A nanobody approaching this site has to handle two kinds of chemistry at once. The target, an alternate signal-mediated exported protein from Georgenia muralis (possibly just one domain of it), offers strands set with threonines and small nonpolar residues, bordered by aspartates and glutamates. Covering that surface means shedding water from the nonpolar parts without stranding the charges. Every structure and binding effect described here is computed, and none is measured.

Target sequence: MGTESWEDESPDAVDPDWDPATDKLVPGDTVTLTVPVAVTAVGKNLAGRIHLDRMAFDTAGFGPNFTVAYDVAPAPEAGVIDEADGSVSFLRDDMIDDEIDATGTVTFALSSAASLDEAESATALLSNAKFVTTQLRPTQP

Starting nanobody: QVQLVESGGGLVQAEGSLRLSCLVSGDHLFRLPMGWYRQAPGKQREFVARIRIRGGTNYADSVRGRFTISKDNSKKTLYLQMGSLQPEDTAVYYCRLLTYPDYWGQGTQVTVSS

Co-folded model of the target and the binder:
């Protein structure tokens, strides 16, 4: 197991382990990915946002039966801003250290109304989950 | 398919308490992050509180210590317990599912009289 873990959080799951190499979603499944995130920020006035790479999911044509959610939980001392959308924003000048440690969480929920074809397509999307950092410039208040 | 229905709004005296509920209609969505937002007349909708995937909570500074967000997974219901209410808390309160796609309720009115 590298730096990530997968859990089957489906209501009827008896085994909470999920193996992304072998397990496949079926209608009604919910699975959660947990991954440690560490971002090194060097540079005066650097600002950034840690978030799920939504381009990989937006371009995959989400159907109404497949729902994705994420959040980033920073370590308590990080000096960052918890955004309402689940992302974390930072300004280098507000950070104590050059590094932000956080836990990224992604949940994938497949409706019981989904078809088996949709479940197969959704299974293929699980590997697209990754957290990225986007550089930002602060805006004035 | 997915519906969020708020209830529990009403008229309350300053320093009073109120509990809002948001019933989630849809399968398996109770594990997903949710939040409360509010919009006073003539103002932009603002964040109030949210609950993370793993149960951690965040609050706007204006409500920290007075409001408590919680979720009852067995009832598929999100709650906002509001205490020490002030006239500036008067707004339409909205429940939101913080997902792709996101979903909003229709809102419930809270009015705090002096």

Numbering runs sequentially along each chain rather than following an antibody scheme. At the start, the binder's CDR1 reaches the target's Glu9, Thr107, Ser111 and Ser112, CDR2 meets Glu7, Glu9, Asp71 and Asp82, and CDR3 lies along Thr67 to Ala69. Each mutant is compared with the reference, the best design so far, which is initially this nanobody.

Here T99E with Y103R, both in CDR3, sharply lowers predicted binding. The binder's Thr99 rests on the target's Thr67 and Ala69, whereas glutamate keeps only Ala69. Tyr103 merely grazes target Pro64, and arginine finds no steady partner. Farther away, binder Asp27 loses its hydrogen bonds to target Ser112. An unpaired carboxylate beside an acidic protein is a plausible cost, though the two mutations cannot be separated.

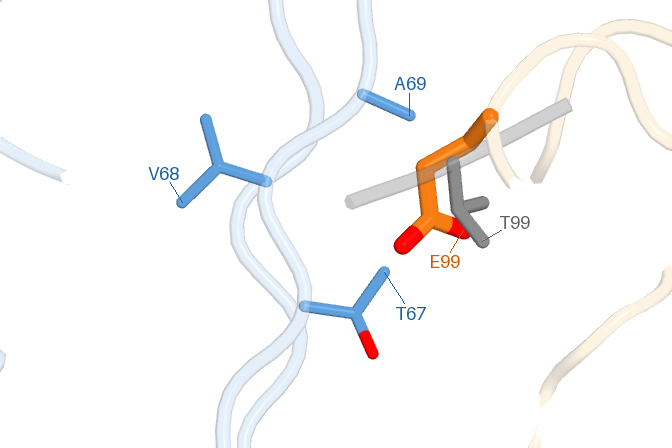
T99E near the target's Thr67, Val68 and Ala69, with the old side chain gray, the new one orange and target residues blue. Here and below, any dashes link polar atoms that lie close in one sampled model; the discussion ignores those that don't recur across predictions.

According to the prediction, the mutant with L29F in CDR1 and I53M in CDR2 binds worse than the reference. Binder Leu29 only brushes target Thr67, and phenylalanine makes no lasting contact. Binder Ile53 packs against the target's Ala69, Tyr70, Asp71 and Thr105, with a backbone hydrogen bond to Asp71. Methionine reaches Thr107 but gives up both Asp71 contacts, suggesting that an unbranched, flexible chain seats the loop less well.

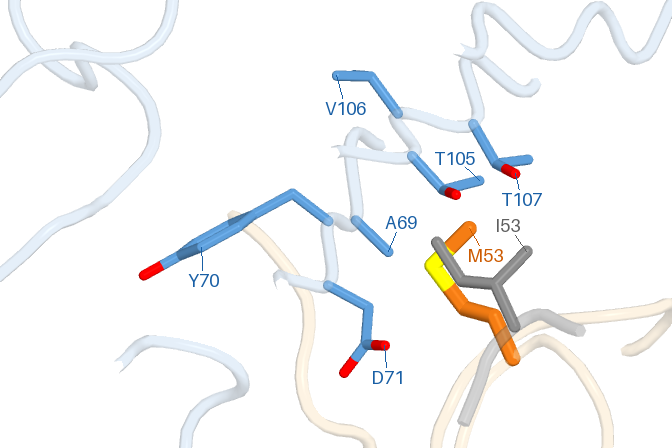
I53M beside the target's Ala69 to Asp71 and Thr105 to Thr107.

Should the binder carry L98S and Y100G in CDR3, its affinity is expected to fall. Position 98 is marginal to the interface as either leucine or serine. Binder Tyr100, however, leans on the target's Arg54 and shares a backbone hydrogen bond with target Val68, and glycine retains neither. Removing the side chain may leave the loop too mobile to hold that backbone pairing.

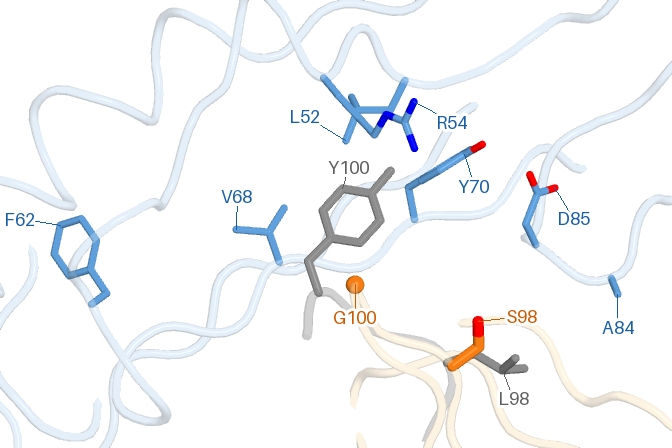
Y100G and L98S with the target's Arg54, Val68, Tyr70, Ala84 and Asp85.

Here's what R54F with N58R does to CDR2's host nanobody: it lowers computed affinity. The binder's Arg54 forms salt bridges with the target's Glu7 and Glu9 and a hydrogen bond with Thr34, all replaced by phenylalanine packing on Thr105. At binder position 58, arginine trades asparagine's hydrogen bond with target Asp82 for one to its backbone, and touches Glu83. The new arginine forms no salt bridge, so it probably fails to make up for the lost charge pairing.

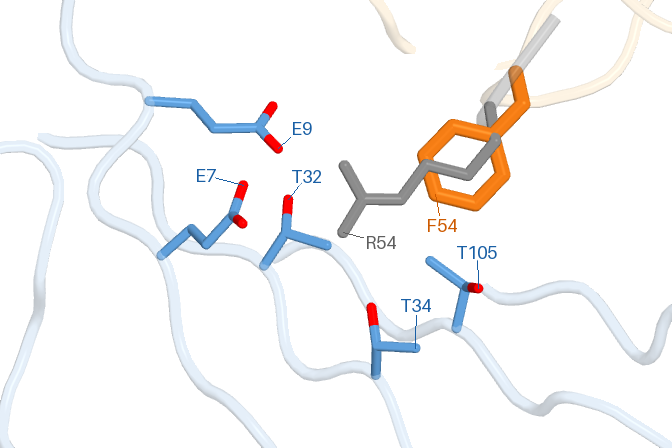
R54F near the target's Glu7, Glu9, Thr34 and Thr105.

Judged against the reference, the R52L and R54Y mutant's modelled hold on the target is far looser. No reliable binding arrangement emerges, so the new contacts cannot be read. In the reference, binder Arg52 pairs with the target's Asp71 and Asp82, and binder Arg54 with Glu7 and Glu9. Neutralizing both CDR2 residues likely removes the loop's electrostatic fit to two acidic patches.

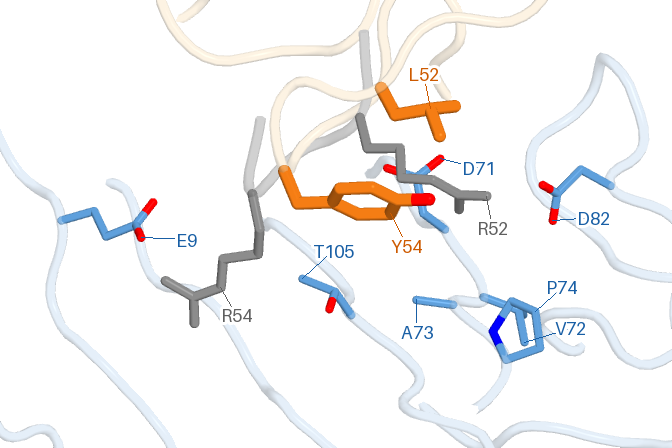
R52L and R54Y with the target's Glu9, Asp71, Asp82 and Thr105.

For P33W with I53K, the predicted direction of binding is steeply downward, and the complex cannot be placed with confidence. In the reference, CDR1's Pro33 and CDR2's Ile53 both sit on the target's Ala69. Tryptophan may be too bulky for so close an approach, and lysine may put a charge where nonpolar packing is needed. Either could account for the result.

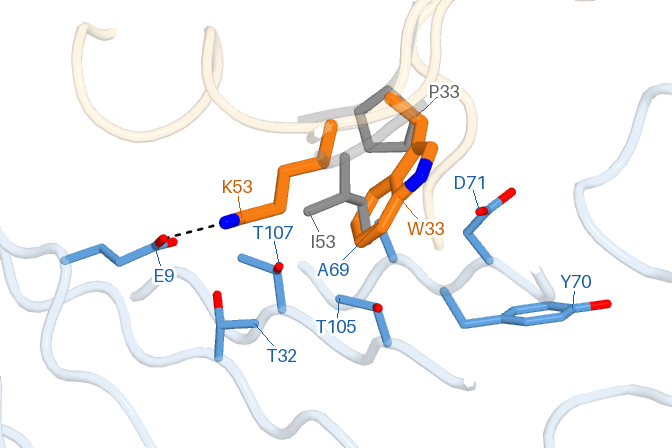
I53K and P33W by the target's Ala69, Tyr70, Asp71 and Thr105.

Here R31N with Y100D keeps predicted binding about steady. In CDR1, asparagine lies against the target's Glu9 as arginine does. Binder Asp100 preserves the packing on target Arg54 and the backbone bond to Val68, and adds a salt bridge with that arginine. The aromatic ring therefore looks dispensable. The salt bridge brings no net gain, perhaps because desolvation or the loss of binder Arg31 offsets it. The reference stays.

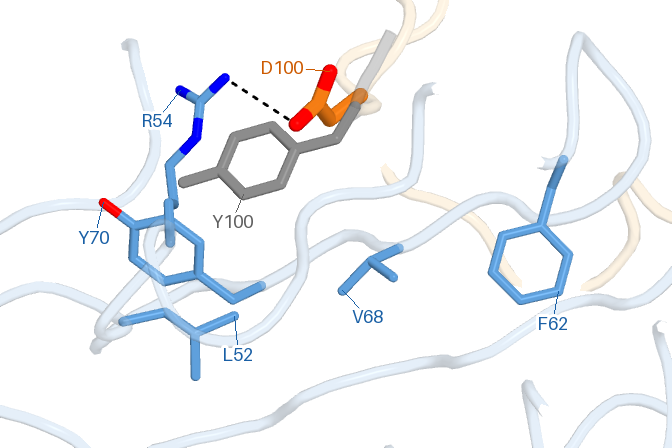
Y100D among the target's Leu52, Arg54, Phe62, Val68 and Tyr70.

The prediction has the D27E and R50E mutant binding worse than the reference. Binder Asp27 hydrogen-bonds to the target's Ser111 and Ser112, while the longer glutamate holds only Ser112. In CDR2, Arg50's salt bridge with target Asp82 disappears, and glutamate scarcely reaches Ala84. Neighboring binder Arg52 also loses its packing on target Asp71. A negative charge near this acidic stretch is plausibly repelled.

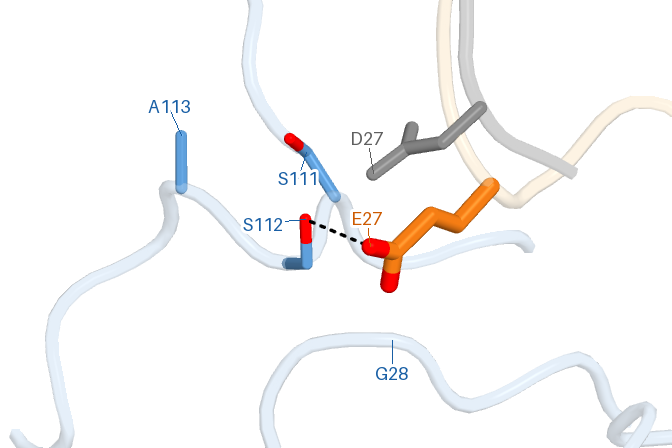
D27E near the target's Gly28, Ser111, Ser112 and Ala113.

Should the binder carry R50L and Y100L, its modelled affinity rises. Binder Leu50 forgoes the Asp82 salt bridge and only skims the target's Glu83 and Gly86. Binder Leu100 keeps the Val68 backbone bond and now packs on target Val68 as well as Arg54. Elsewhere, framework Tyr37 bonds to the backbone of target Ala84, binder Leu98 settles on Asp85, and binder Arg31 gains a backbone bond to Thr107. The benefit may come from this wider reseating, and neither leucine can be credited alone. Both are carried forward in the new reference.

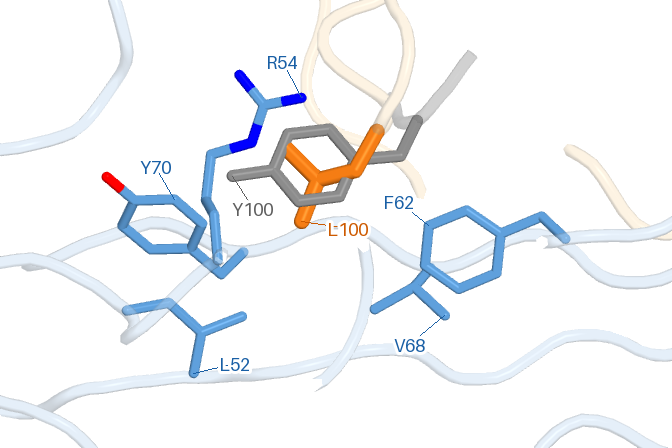
Y100L alongside the target's Leu52, Arg54, Phe62, Val68 and Tyr70.

Here's what H28F with I53P does to this binder: it greatly lowers predicted affinity. The mutant has no dependable docked structure. In the reference, CDR1's His28 rests on target Ala109, and binder Ile53 makes its backbone bond to Asp71. Proline lacks an amide hydrogen and restricts the backbone, so it could well disrupt that bond. The phenylalanine's share is unknown.

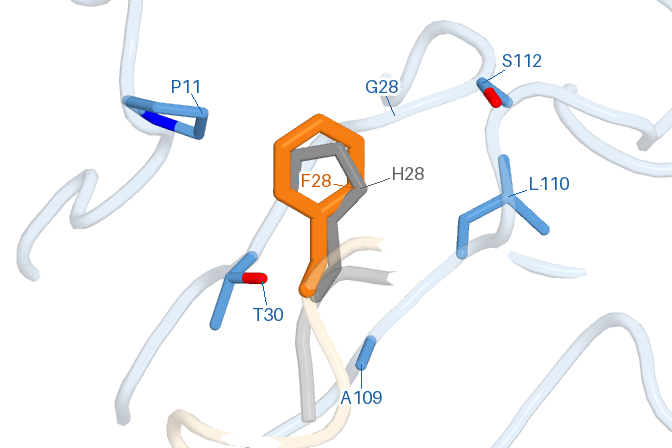
H28F near the target's Pro11, Gly28, Ala109 and Leu110.

Against the reference, the computed hold of the L50R and I53P mutant is much looser. Restored binder Arg50 forms salt bridges with the target's Asp71 and Asp82, and binder Arg52 gains one with Asp71. Yet Pro53 has no stable contact, and the backbone-directed bonds of binder Arg31 and Tyr37 vanish. Extra charge pairs apparently cannot compensate for losing this packing and hydrogen bonding.

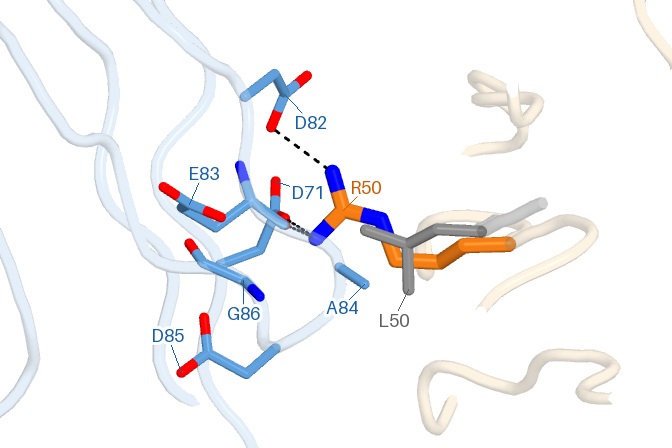
L50R with the target's Asp71 and Asp82 to Gly86.

For I53K with N58Y, predicted binding heads sharply downward, with no trustworthy placement on the target. The mutations replace binder Ile53, which covers the target's Tyr70, Asp71 and Thr105, and binder Asn58, which touches Asp82. Lysine at 53 has now accompanied this outcome with two different partners, which casts suspicion on it despite the nearby aspartate.

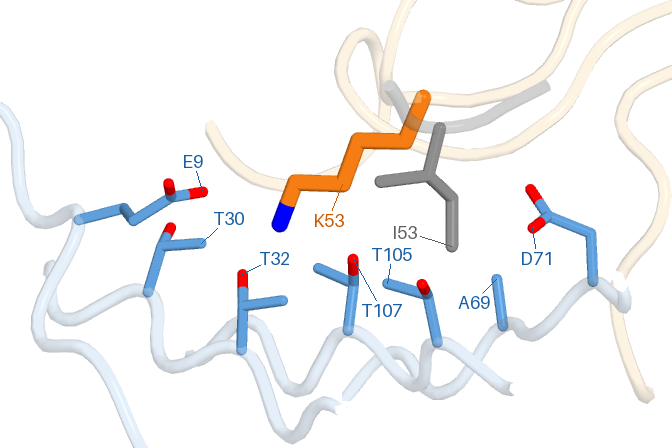
I53K, laid onto the earlier design's pose, near the target's Ala69, Asp71, Thr105 and Thr107.

Here D27N with R54K raises predicted binding. Binder Asn27 leaves the target's Ser111 and Ser112 and hydrogen-bonds to Thr67. In the reference, binder Arg54 pairs with target Glu7 and bonds to Thr34; lysine drops Thr34 but bridges both Glu7 and Glu9 and packs on Thr105. Binder Ile53 also extends its contact to target Val106. Keeping a cation at 54 while removing an acid plausibly suits this negative surface, though the contributions are not isolated. This mutant becomes the reference.

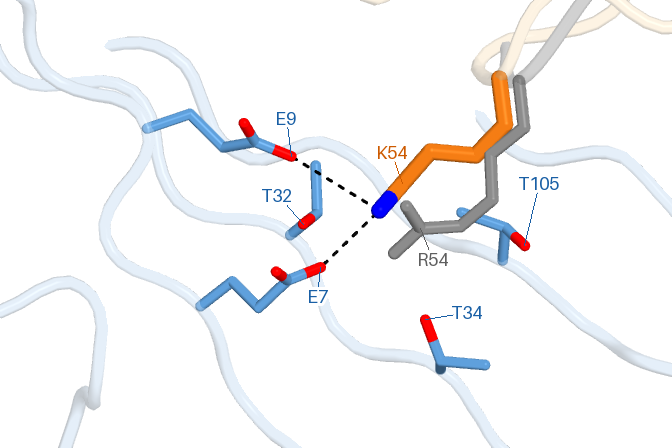
R54K by the target's Glu7, Glu9, Thr34 and Thr105.

According to the prediction, the F30L and N58S mutant binds far worse than the reference. CDR1's Phe30 lies on the target's Glu9, a contact leucine does not sustain. Binder Ser58 still packs on target Asp82 and hydrogen-bonds to it, although asparagine's bond to its backbone is gone. Binder Asn27 loses target Thr67, and binder Arg31 loses its Thr32 packing and Thr107 backbone bond. These losses cluster in CDR1, hinting that the phenyl ring helps position that loop.

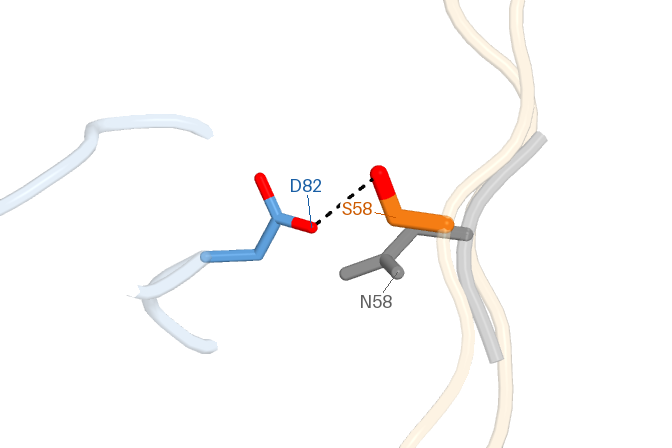
N58S next to the target's Asp82.

With L50A and I53V in CDR2, the binder's affinity is expected to fall steeply. Position 50 makes only glancing contact before and after, but binder Tyr37 loses its hold on target Ala84. Binder Val53 still touches the target's Tyr70 and Asp71, yet lacks the Thr105 and Val106 packing and the Asp71 backbone bond. Isoleucine's extra carbon may be what spans the two strands, while Leu50 may support the interface indirectly.

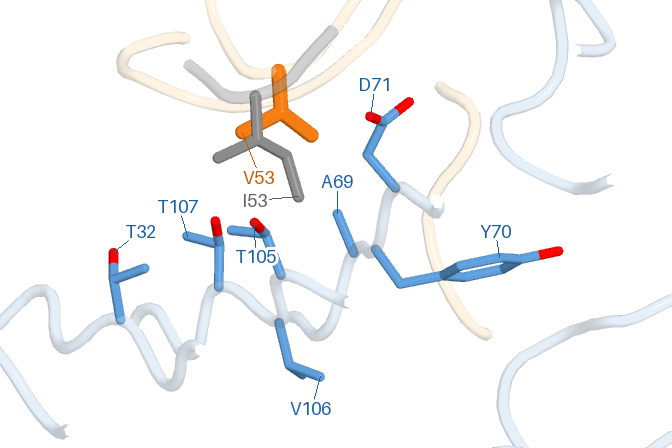
I53V with the target's Tyr70, Asp71, Thr105 and Val106.

Here's what I53A with R96N does: it lowers computed affinity by a wide margin and leaves no convincing bound structure. In the reference, CDR3's Arg96 is only at the fringe of the target's Ala84 and Asp85, while binder Ile53 packs on two strands. Truncating the isoleucine is the likelier cause, though losing a positive charge could contribute.

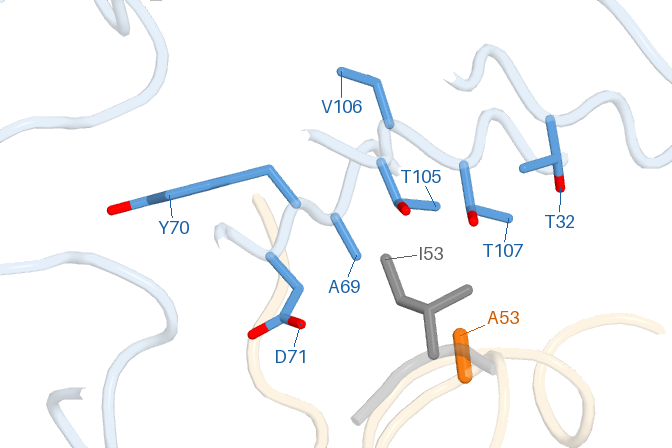
I53A near the target's Ala69 to Asp71 and Thr105 to Thr107.

The best design overall carries D27N, R50L, R54K and Y100L. It is predicted to bind far better than the starting nanobody, and its interface is modelled with confidence.

Final sequence: QVQLVESGGGLVQAEGSLRLSCLVSGNHLFRLPMGWYRQAPGKQREFVALIRIKGGTNYADSVRGRFTISKDNSKKTLYLQMGSLQPEDTAVYYCRLLTLPDYWGQGTQVTVSS

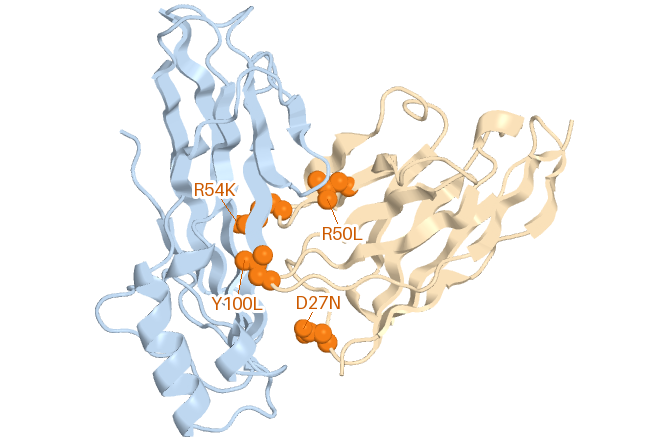
The whole final complex, with the target pale blue, the binder pale orange and side chains that differ from the start as orange spheres.

The predictions favor a binder that fits the target's strands closely and places cations at their acidic margins. Binder position 53 appears central: isoleucine covers the target's Tyr70, Asp71, Thr105 and Val106 and keeps the Asp71 backbone bond. Every mutant with methionine, lysine, proline, valine or alanine there fares worse, although each has a second mutation. Around it, the models prefer arginine at binder position 52 for target Asp82, and a positive residue at 54, lysine in the best design, for Glu7 and Glu9.

In CDR3, they favor a side chain at 100, such as leucine, that packs on target Arg54 and preserves the Val68 backbone bond, with threonine at 99. The supporting binder residues are Asn27, Phe30, Arg31, Pro33, Tyr37, Leu50 and Asn58. The computed results argue against glycine at 100, aromatics at 54, bulk at 33, glutamate at 50 or 99, and new salt bridges obtained at the expense of packing and backbone hydrogen bonds.